# Nanobody substitutions against the Aureobasidium cell wall protein PhiA

Target, PhiA: MKTTTIFTALAAALPAFAAPHARSTGDSFGGLAINSGSPIHLSAINANGNSFWLNKKTSSYCPNTTVTSCPDGKYTYFTGGNDTLSLNVEVPGGQRVYVAQDGSLGFTIPHGSVSGSQNVSYTGFNLRDSGIHLQFKGADWIAVPIGSAYKVFAAAAENAPKNGTGFSFRVGSVDATFGAWEYL

Starting nanobody (VHH): QVQLQESGGGLVQPGGSLRLSCAASGFTFSRFIMGWFRQAPGKEREFVAASAQSFDATNYADSVKGRFTISTDNAKNTVYLQMNSLNSGDTAVYYCAATDIALGRFDEGDPENYWGQGTQVTVSS

Predicted complex (target, then binder):
């Protein structure tokens, strides 16, 4: 009886499921930028337009006609931090976080996968300092001003901007099970 | 609905100490940055201290670093300001404030910011 060969590969593709040291009380965490004395200090790290921003509101979607209740969607929540990172969403297919070729921090559409041929990194996301900071490949982050907001880049990326403001990604545990149905 | 109520103000001699309390209701601390501001007569309200408790992160005005400590008690939904080594420059009405962490800043005009009624602190010999 040959019934089961395919299921194990799909289960292993879920990010954050095998991240035992990334967790605090609850599975979900938010992020603040830490740079004392800077205008970006204590700014929330928010998902918007398949990218991440400081001083820009989270963008999220709830299919109100087919889902009876959605999470608030005002806050950007993550899960993982043991090599991989995901947005903490209810939508089937999930949303993975990656570092793009230009160094920007991005996230997928549900069921989306950006292959290695598109030069993005899905790995290298690790919680450091007893789980209170998130880093990418052992380095912190860069905020680049665009209008009144700041776009988030990984400092370790080969093509990372040279002239932005550096910051630490401070992790804060949250009570919510999910942050949104889907981030946009 | 969100409410903030300060207490613990009073008259104190230079070099003395006070502990201010701010009882909060209508929200959970994990979604807010809690802060203290102060306003002396004829002056603009100024930042004193802030705590993002869920992130174990604090910020202090330079004039109070080393003398003041902000802390929280989540079980009591209360934020504190321990004020030590007080001097006459600390005389003011002290306000408790809360801002949604999604905004990440305090602004008196922002509807997502909440303010208490204030408590008077007077430092005099």
């Amino acid at each position: 009886m040959k019934t089961t060969t395919i299921f194990t590969a799909l289960a292993a593709a879920l990010p954050a499921f095998a991240a035992p040291h990334a967790r605090s009380t609850g599975d979900s965490f938010g992020g603040l930028a830490i740079n004392s004395g800077s205008p970006i200090h204590l700014s929330a790290i928010n998902a918007n337009g398949n990218s991440f921003w400081l001083n820009k509101k989270t963008s999220s979607y709830c299919p109100n006609t087919t889902v009876t209740s959605c999470p608030d969607g005002k806050y950007t929540y993550f899960t993982g931090g043991n090599d991989t990172l995901s947005l903490n969403v209810e939508v089937p297919g999930g949303q993975r976080v990656y570092v793009a070729q230009d160094g920007s921090l991005g996230f997928t559409i549900p069921h989306g996968s950006v292959s290695g041929s598109q030069n993005v990194s899905y790995t290298g996301f690790n919680l450091r300092d007893s789980g209170i900071h998130l880093q990418f490949k052992g380095a912190d982050w860069i905020a680049v001003p665009i209008g009144s907001a700041y776009k988030v880049f990984a400092a370790a990326a080969e093509n990372a901007p040279k002239n932005g403001t550096g910051f630490s990604f401070r992790v804060g545990s949250v009570d919510a099970t999910f942050g949104a149905w889907e981030y946009l | 609905q969100v409410q903030l109520q300060e207490s613990g103000g009073g008259l104190v001699q230079p070099g003395g100490s006070l502990r201010l309390s701010c009882a909060a209701s209508g929200f959970t601390f994990s979604r807010f940055i809690m802060g203290w501001f102060r306003q002396a007569p004829g002056k603009e309200r100024e930042f004193v201290a802030a705590s993002a408790q869920s992130f174990d992160a604090t910020n202090y005005a330079d004039s109070v670093k080393g003398r003041f400590t902000i802390s929280t008690d989540n079980a009591k939904n209360t934020v504190y300001l321990q004020m030590n080594s007080l001097n006459s420059g600390d005389t003011a009405v002290y306000y408790c404030a809360a801002t949604d962490i999604a905004l990440g800043r305090f602004d008196e005009g922002d509807p997502e910011n909440y303010w208490g009624q204030g408590t008077q602190v007077t430092v005099s010999s």

Residues were numbered sequentially along each chain, without an antibody numbering scheme. All structures, and every judgment of whether binding rose, fell or held, came from computation rather than measurement.

The site spanned strands and loops of PhiA. In the starting model, binder F55 in CDR2 lay against target strand residues G30, G31, L32, R170, V171 and G172. The backbones of binder F55 and D56 hydrogen-bonded to target R170, and binder N59 rested on target H41. At a target loop, binder R31 in CDR1 formed a salt bridge with D72, while binder D100 and E112 in CDR3 paired with K74. Target Y75 touched binder R31, D100 and A102, and hydrogen-bonded to D100.

Each mutant was built on the baseline, the best design up to that point, and compared with it.

## Mutant 1

The verdict on R to K at position 105 was improved predicted binding. This CDR3 residue only grazed target N55, both before and after. Lysine kept the positive charge with a smaller end group, but the contacts did not explain the gain. This mutant became the baseline.

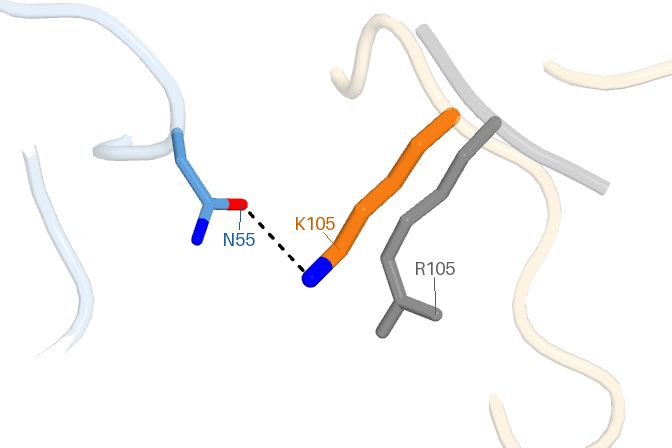
R to K at binder position 105 near target N55, with the old side chain gray, the new one orange and target residues blue. In every panel, a dashed line is a polar contact in that particular model; some don't hold up in repeat predictions, and the text doesn't count them.

## Mutant 2

Within the binder, I to D at position 33 and F to L at position 55 together sharply decreased predicted affinity. In the baseline, I33 in CDR1 had rested on target L42, and F55 had covered the strand patch around target L32 and R170. The mutant could not be placed reliably. A charge beside a leucine and the loss of a flat ring were both plausible causes. The baseline stood.

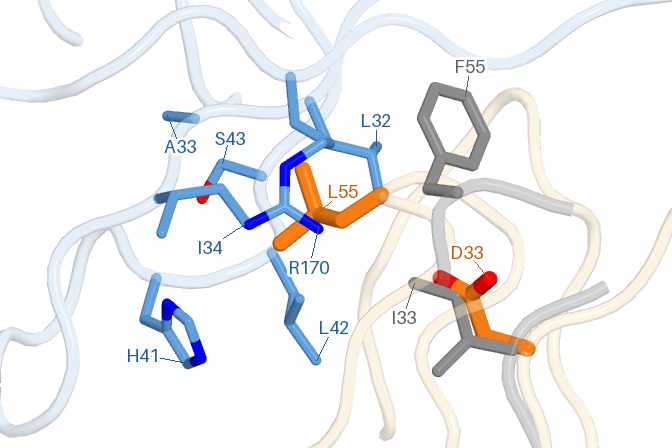
I to D at position 33 and F to L at position 55, overlaid on the baseline pose with target residues including L32, L42 and R170.

## Mutant 3

Next came K to F at position 105, which left predicted binding about the same. Where lysine had brushed target N55, phenylalanine made a main-chain hydrogen bond with target L42. Binder I101 also settled against target L32 and Y75, and binder L103 formed a main-chain bond with target A44. These extra contacts brought no clear advantage, so K105 stayed.

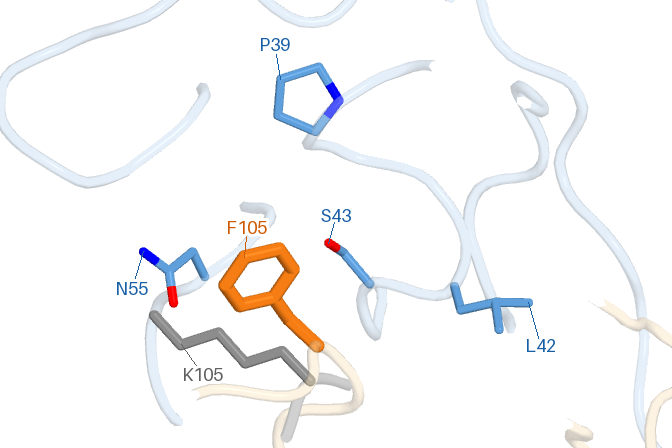
K to F at position 105, with target P39, L42, S43 and N55.

## Mutant 4

For S to R at position 54 with T to A at position 58, the computed call was that binding went down. Binder S54 in CDR2 had lightly touched target V171, G172 and S173. Arginine lay along target G172, S173 and V174 and hydrogen-bonded to the S173 backbone, while binder position 58 kept its backbone bond to target H41. The contacts showed no obvious penalty, and neither substitution was kept.

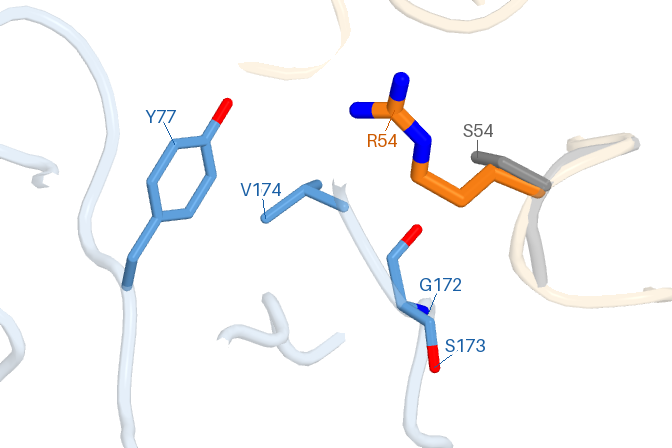
S to R at position 54, with target Y77, G172, S173 and V174.

## Mutant 5

The verdict on T to V at position 58 was essentially unchanged predicted binding. Valine has threonine's shape without its hydroxyl. The backbone hydrogen bond to target H41 faded to a light touch, which suggested that neither the bond nor the hydroxyl contributed much. T58 remained in the baseline.

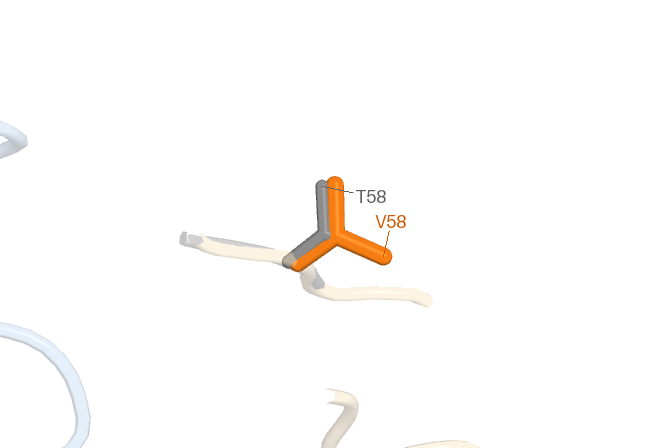
T to V at position 58, with no target residue close enough to be drawn.

## Mutant 6

F to I at position 55, combined with L to T at position 103, greatly lowered the binder's predicted affinity. No dependable pose emerged. Binder L103 had only skimmed target K57, whereas F55 had made a broad contact. Glycines such as target G30, G31 and G172 leave a flat surface that a ring can cover, and branched isoleucine probably fitted it poorly, although threonine's share was not isolated. Both substitutions were dropped.

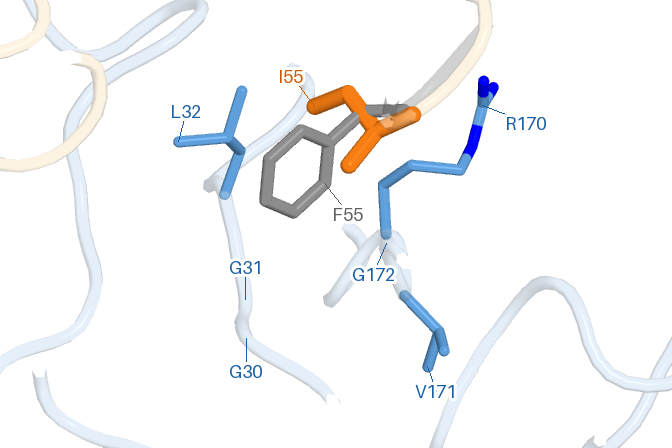
F to I at position 55, overlaid on the baseline pose with target G30, G31, L32, R170, V171 and G172.

## Mutant 7

This mutant paired F to Y at position 55 with D to S at position 100, and the pair was predicted to help binding. Tyrosine preserved the ring's contacts and the backbone bond to target R170. Serine gave up the salt bridge to target K74 and the packing on Y75, but still hydrogen-bonded to Y75.

Binder A102 came away from target K74, binder I101 gained target L32 and Y75, and binder L103 made a main-chain bond with target A44. CDR3 may have seated better, but mutant 3 had gained the same contacts without benefit. Neither substitution could be credited alone, and both entered the baseline.

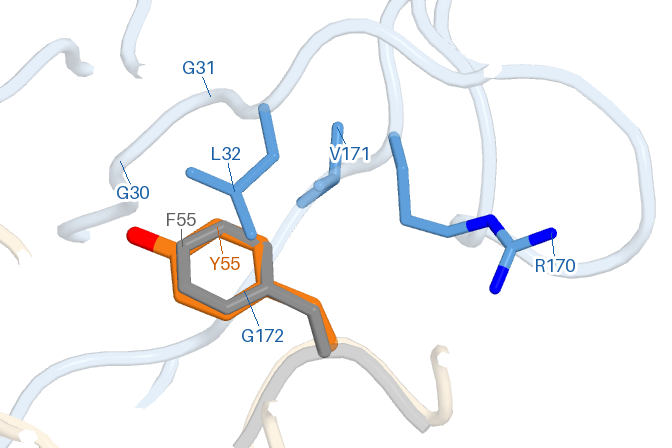
F to Y at position 55, with target G30, G31, L32, R170, V171 and G172.

## Mutant 8

The call for S to F at position 54 with K to Y at position 105 was that predicted binding fell steeply. In the baseline, S54 sat at the edge of the target's V171 to S173 strand and K105 leaned on target S43. The mutant's placement was uncertain. An earlier baseline had tolerated a ring at binder position 105, so crowding at 54 seemed the likelier cause. The baseline was retained.

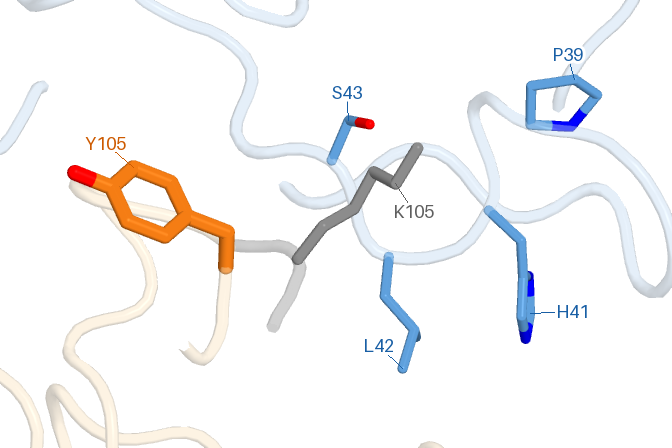
K to Y at position 105, overlaid on the baseline pose with target P39, H41, L42 and S43.

## Mutant 9

For Y to P at position 55 with L to I at position 103, the verdict was greatly reduced predicted binding. Proline, which lacks an aromatic ring and constrains the backbone, held no lasting contact with the strands. Binder L103 had bonded to target A44 and lain against target N55, K56 and K57, but isoleucine met target Y75 instead.

The pose shifted, bringing binder I33 onto target L32. Binder R31, D56 and S100 lost their links to target D72, R170 and Y75, respectively. Neither substitution was carried forward.

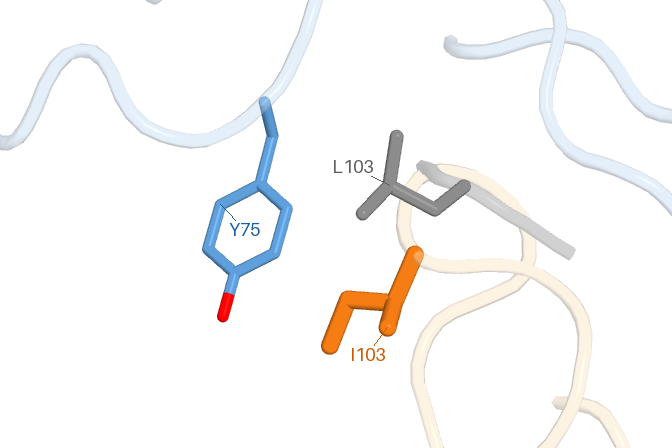
L to I at position 103 near target Y75, with the old binder overlaid on the mutant's pose.

## Mutant 10

On its own, S to R at position 54 decreased the binder's predicted affinity. Arginine replaced serine's light touch with packing on target G172 and a hydrogen bond to the target S173 backbone. Binder E112 also regained a salt bridge with target K74. As in mutant 4, added contacts accompanied a poorer result, perhaps because a long, charged side chain was costly to accommodate here. S54 stayed.

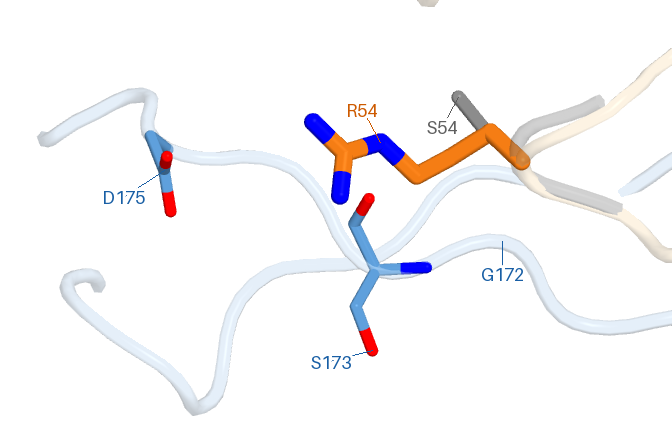
S to R at position 54, with target G172, S173 and D175.

## Mutant 11

Then came T to K at position 28, which made little difference to predicted binding. Neither side chain at this CDR1 position kept in contact with PhiA, so the added charge apparently found no stable partner. The baseline was unchanged.

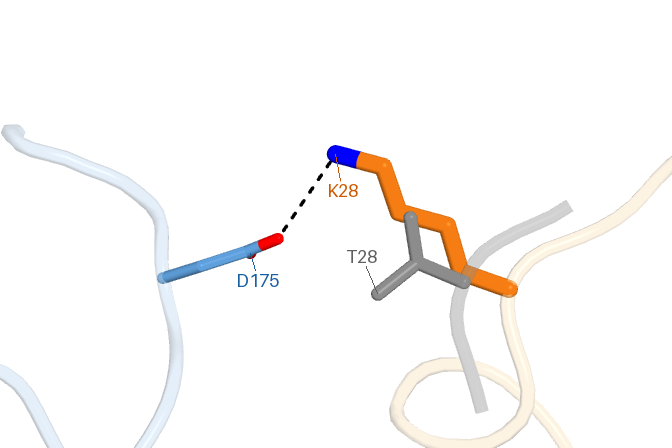
T to K at position 28, with target D175.

## Mutant 12

With T to R at position 28 and Y to E at position 55, the computed call was that binding went far down. Binder position 28 still made no lasting contact, and glutamate lost all of tyrosine's hold on the strands. The pose moved as in mutant 9, with the same links to target D72, R170 and Y75 broken and binder I33 meeting target L32.

Because lysine at 28 had been tolerated, glutamate was the likelier cause. The positive charge of target R170 apparently could not make an acid a substitute for the ring. The mutant was set aside.

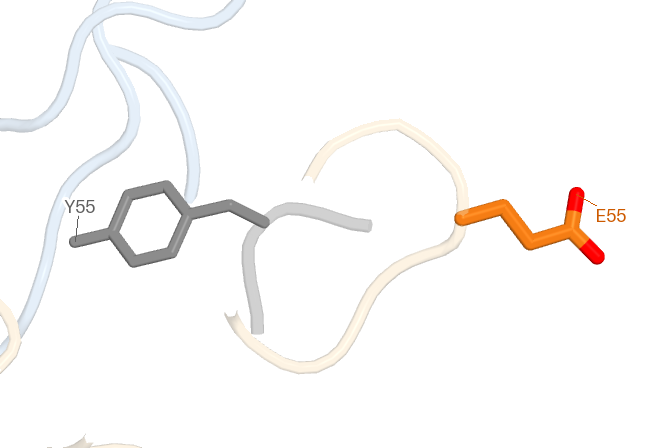
Y to E at position 55, with the old binder overlaid on the mutant's pose and no target residue close enough to be drawn.

## Mutant 13

The verdict on S to H at position 54 with Y to W at position 55 was much weaker predicted binding. These neighbors had both faced the target's V171 and G172, but the mutant gave no trustworthy pose. Tryptophan may have been too large for the patch, histidine may have crowded its edge, or both. The baseline stood.

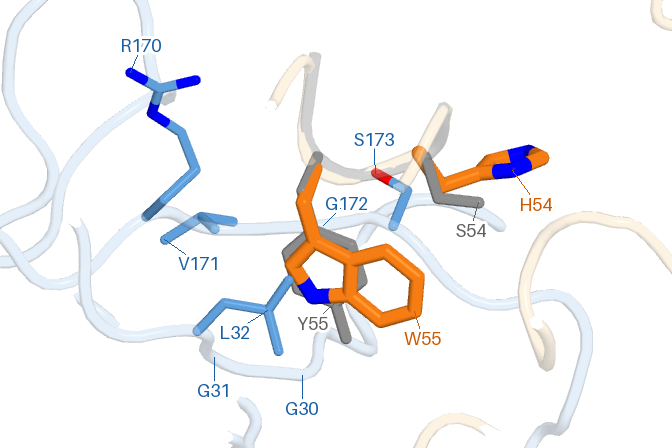
S to H at position 54 and Y to W at position 55, overlaid on the baseline pose with target G30 to L32 and R170 to S173.

## Mutant 14

Within the binder, S to T at position 30 and G to A at position 104 together decreased predicted affinity. Position 30 in CDR1 made no persistent contact in either form. Binder G104 had skimmed target L42, S43 and A44, while alanine brushed only L42 and A44.

Binder I101 lost target L32 and Y75, binder L103 lost its bond with target A44, and binder A102 returned to target K74. Glycine's small size or flexibility may have helped CDR3 settle, though this was not tested alone. Neither substitution was kept.

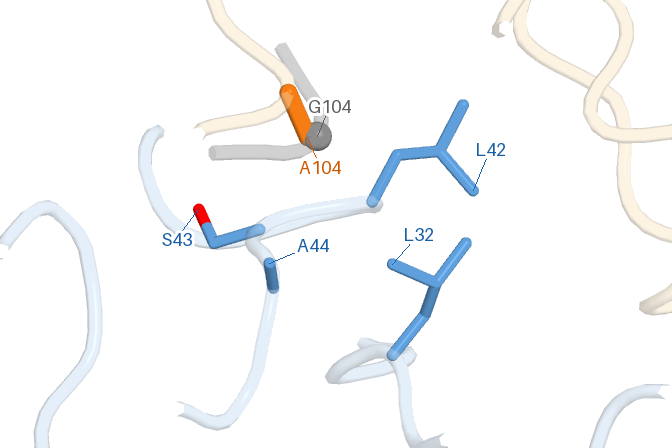
G to A at position 104, with target L32, L42, S43 and A44.

## Mutant 15

R to F at position 31 was combined with S to Y at position 54, and the pair was predicted to hurt binding severely. No reliable pose was found. Binder R31 had paired with target D72 and rested on target Y75, and phenylalanine could not supply that salt bridge. Tyrosine again put bulk where serine had just reached the target strand. Either could have been responsible, and both were discarded.

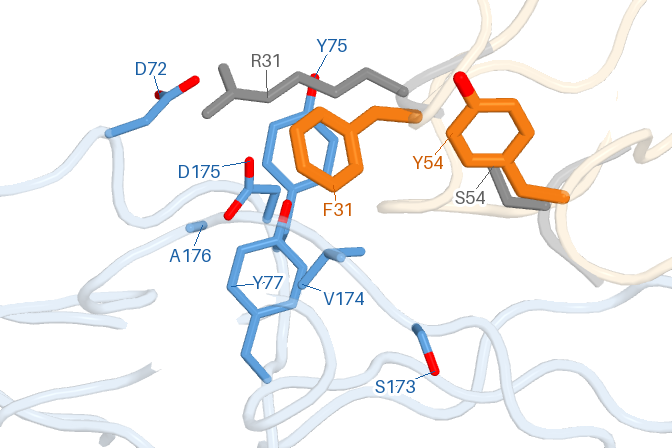
R to F at position 31 and S to Y at position 54, with target residues including D72, Y75, Y77 and S173.

## Mutant 16

The call for D to S at position 56 with F to L at position 106 was that predicted binding went up. Binder position 56 bonded to target R170 through its backbone, so serine kept that link while shedding a negative charge. Position 106 in CDR3 had no lasting target contact before or after, but its neighbor K105 gained a main-chain bond with target L42. The loop may have adjusted favorably, though the two effects were not separated. Both substitutions joined the baseline.

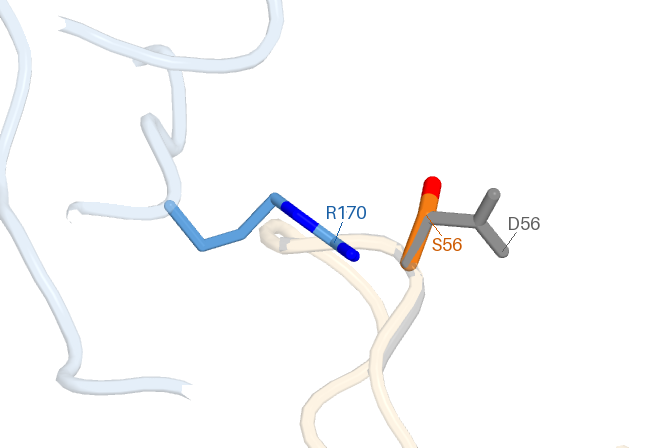
D to S at position 56, with target R170.

## Mutant 17

For N to Y at position 59 with A to Y at position 102, the verdict was a large loss of predicted binding. Binder N59 had rested on target H41. Binder A102 had sat against target Y75, with its backbone bonded to target N46. The mutant had no well-defined pose, possibly because one or both rings overfilled these close contacts. The baseline was retained.

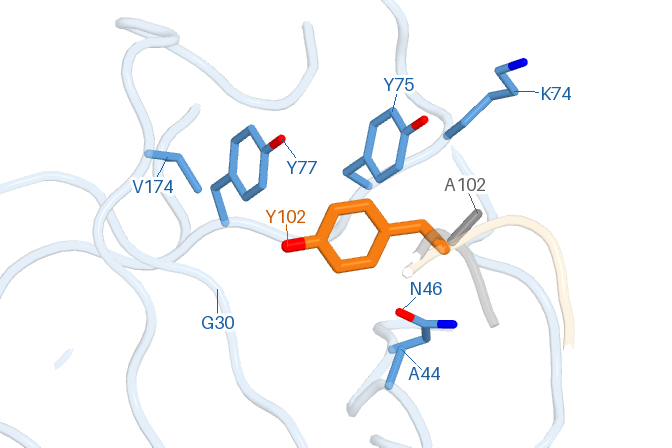
A to Y at position 102, overlaid on the baseline pose with target residues including A44, N46, K74 and Y75.

## The best design

Mutant 16 was the best overall, with a confidently modelled interface and far better predicted binding than the start. It carried F to Y at position 55, D to S at positions 56 and 100, R to K at position 105 and F to L at position 106.

Final nanobody: QVQLQESGGGLVQPGGSLRLSCAASGFTFSRFIMGWFRQAPGKEREFVAASAQSYSATNYADSVKGRFTISTDNAKNTVYLQMNSLNSGDTAVYYCAATSIALGKLDEGDPENYWGQGTQVTVSS

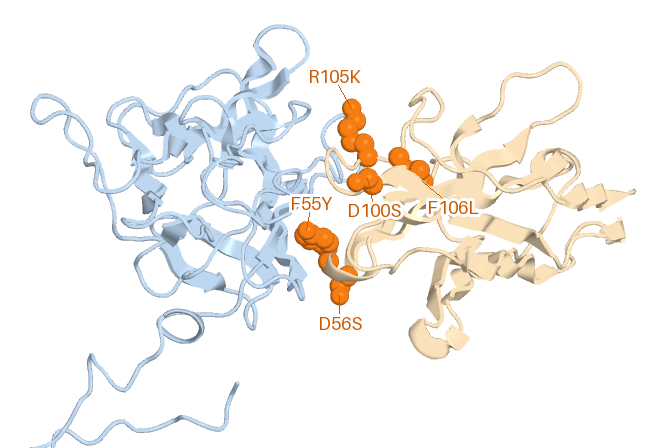
The final complex, with the target pale blue, the binder pale orange and side chains that differ from the start as orange spheres.

## What PhiA wanted from a binder

The predictions favored tyrosine or phenylalanine at binder position 55, covering target G30 to L32 and R170 to G172. Every mutant with another residue there fared far worse, although each also carried a second substitution. Serine was preferred at binder position 54, where added contacts from arginine did not pay and rings appeared only in much poorer mutants. Binder position 56 reached target R170 through its backbone and did not need an acid.

Around target Y75, the favored arrangement used binder R31 to pair with target D72, a small hydrogen-bonding serine at 100, hydrophobic I101 and compact A102. Salt bridges to target K74 appeared dispensable. Further along CDR3, the backbones of binder A102, L103 and K105 bonded to target N46, A44 and L42, while L103 lay against target N55 to K57. Glycine at 104 and lysine rather than arginine at 105 were favored, and binder N59 remained against target H41.

Binder positions 28 and 58 tolerated the single substitutions tried, without benefit. The predictions argued mainly against losing the six-membered ring at 55 and enlarging 54, and less directly against removing the charge at 31 or adding bulk at 59, 102 and 104.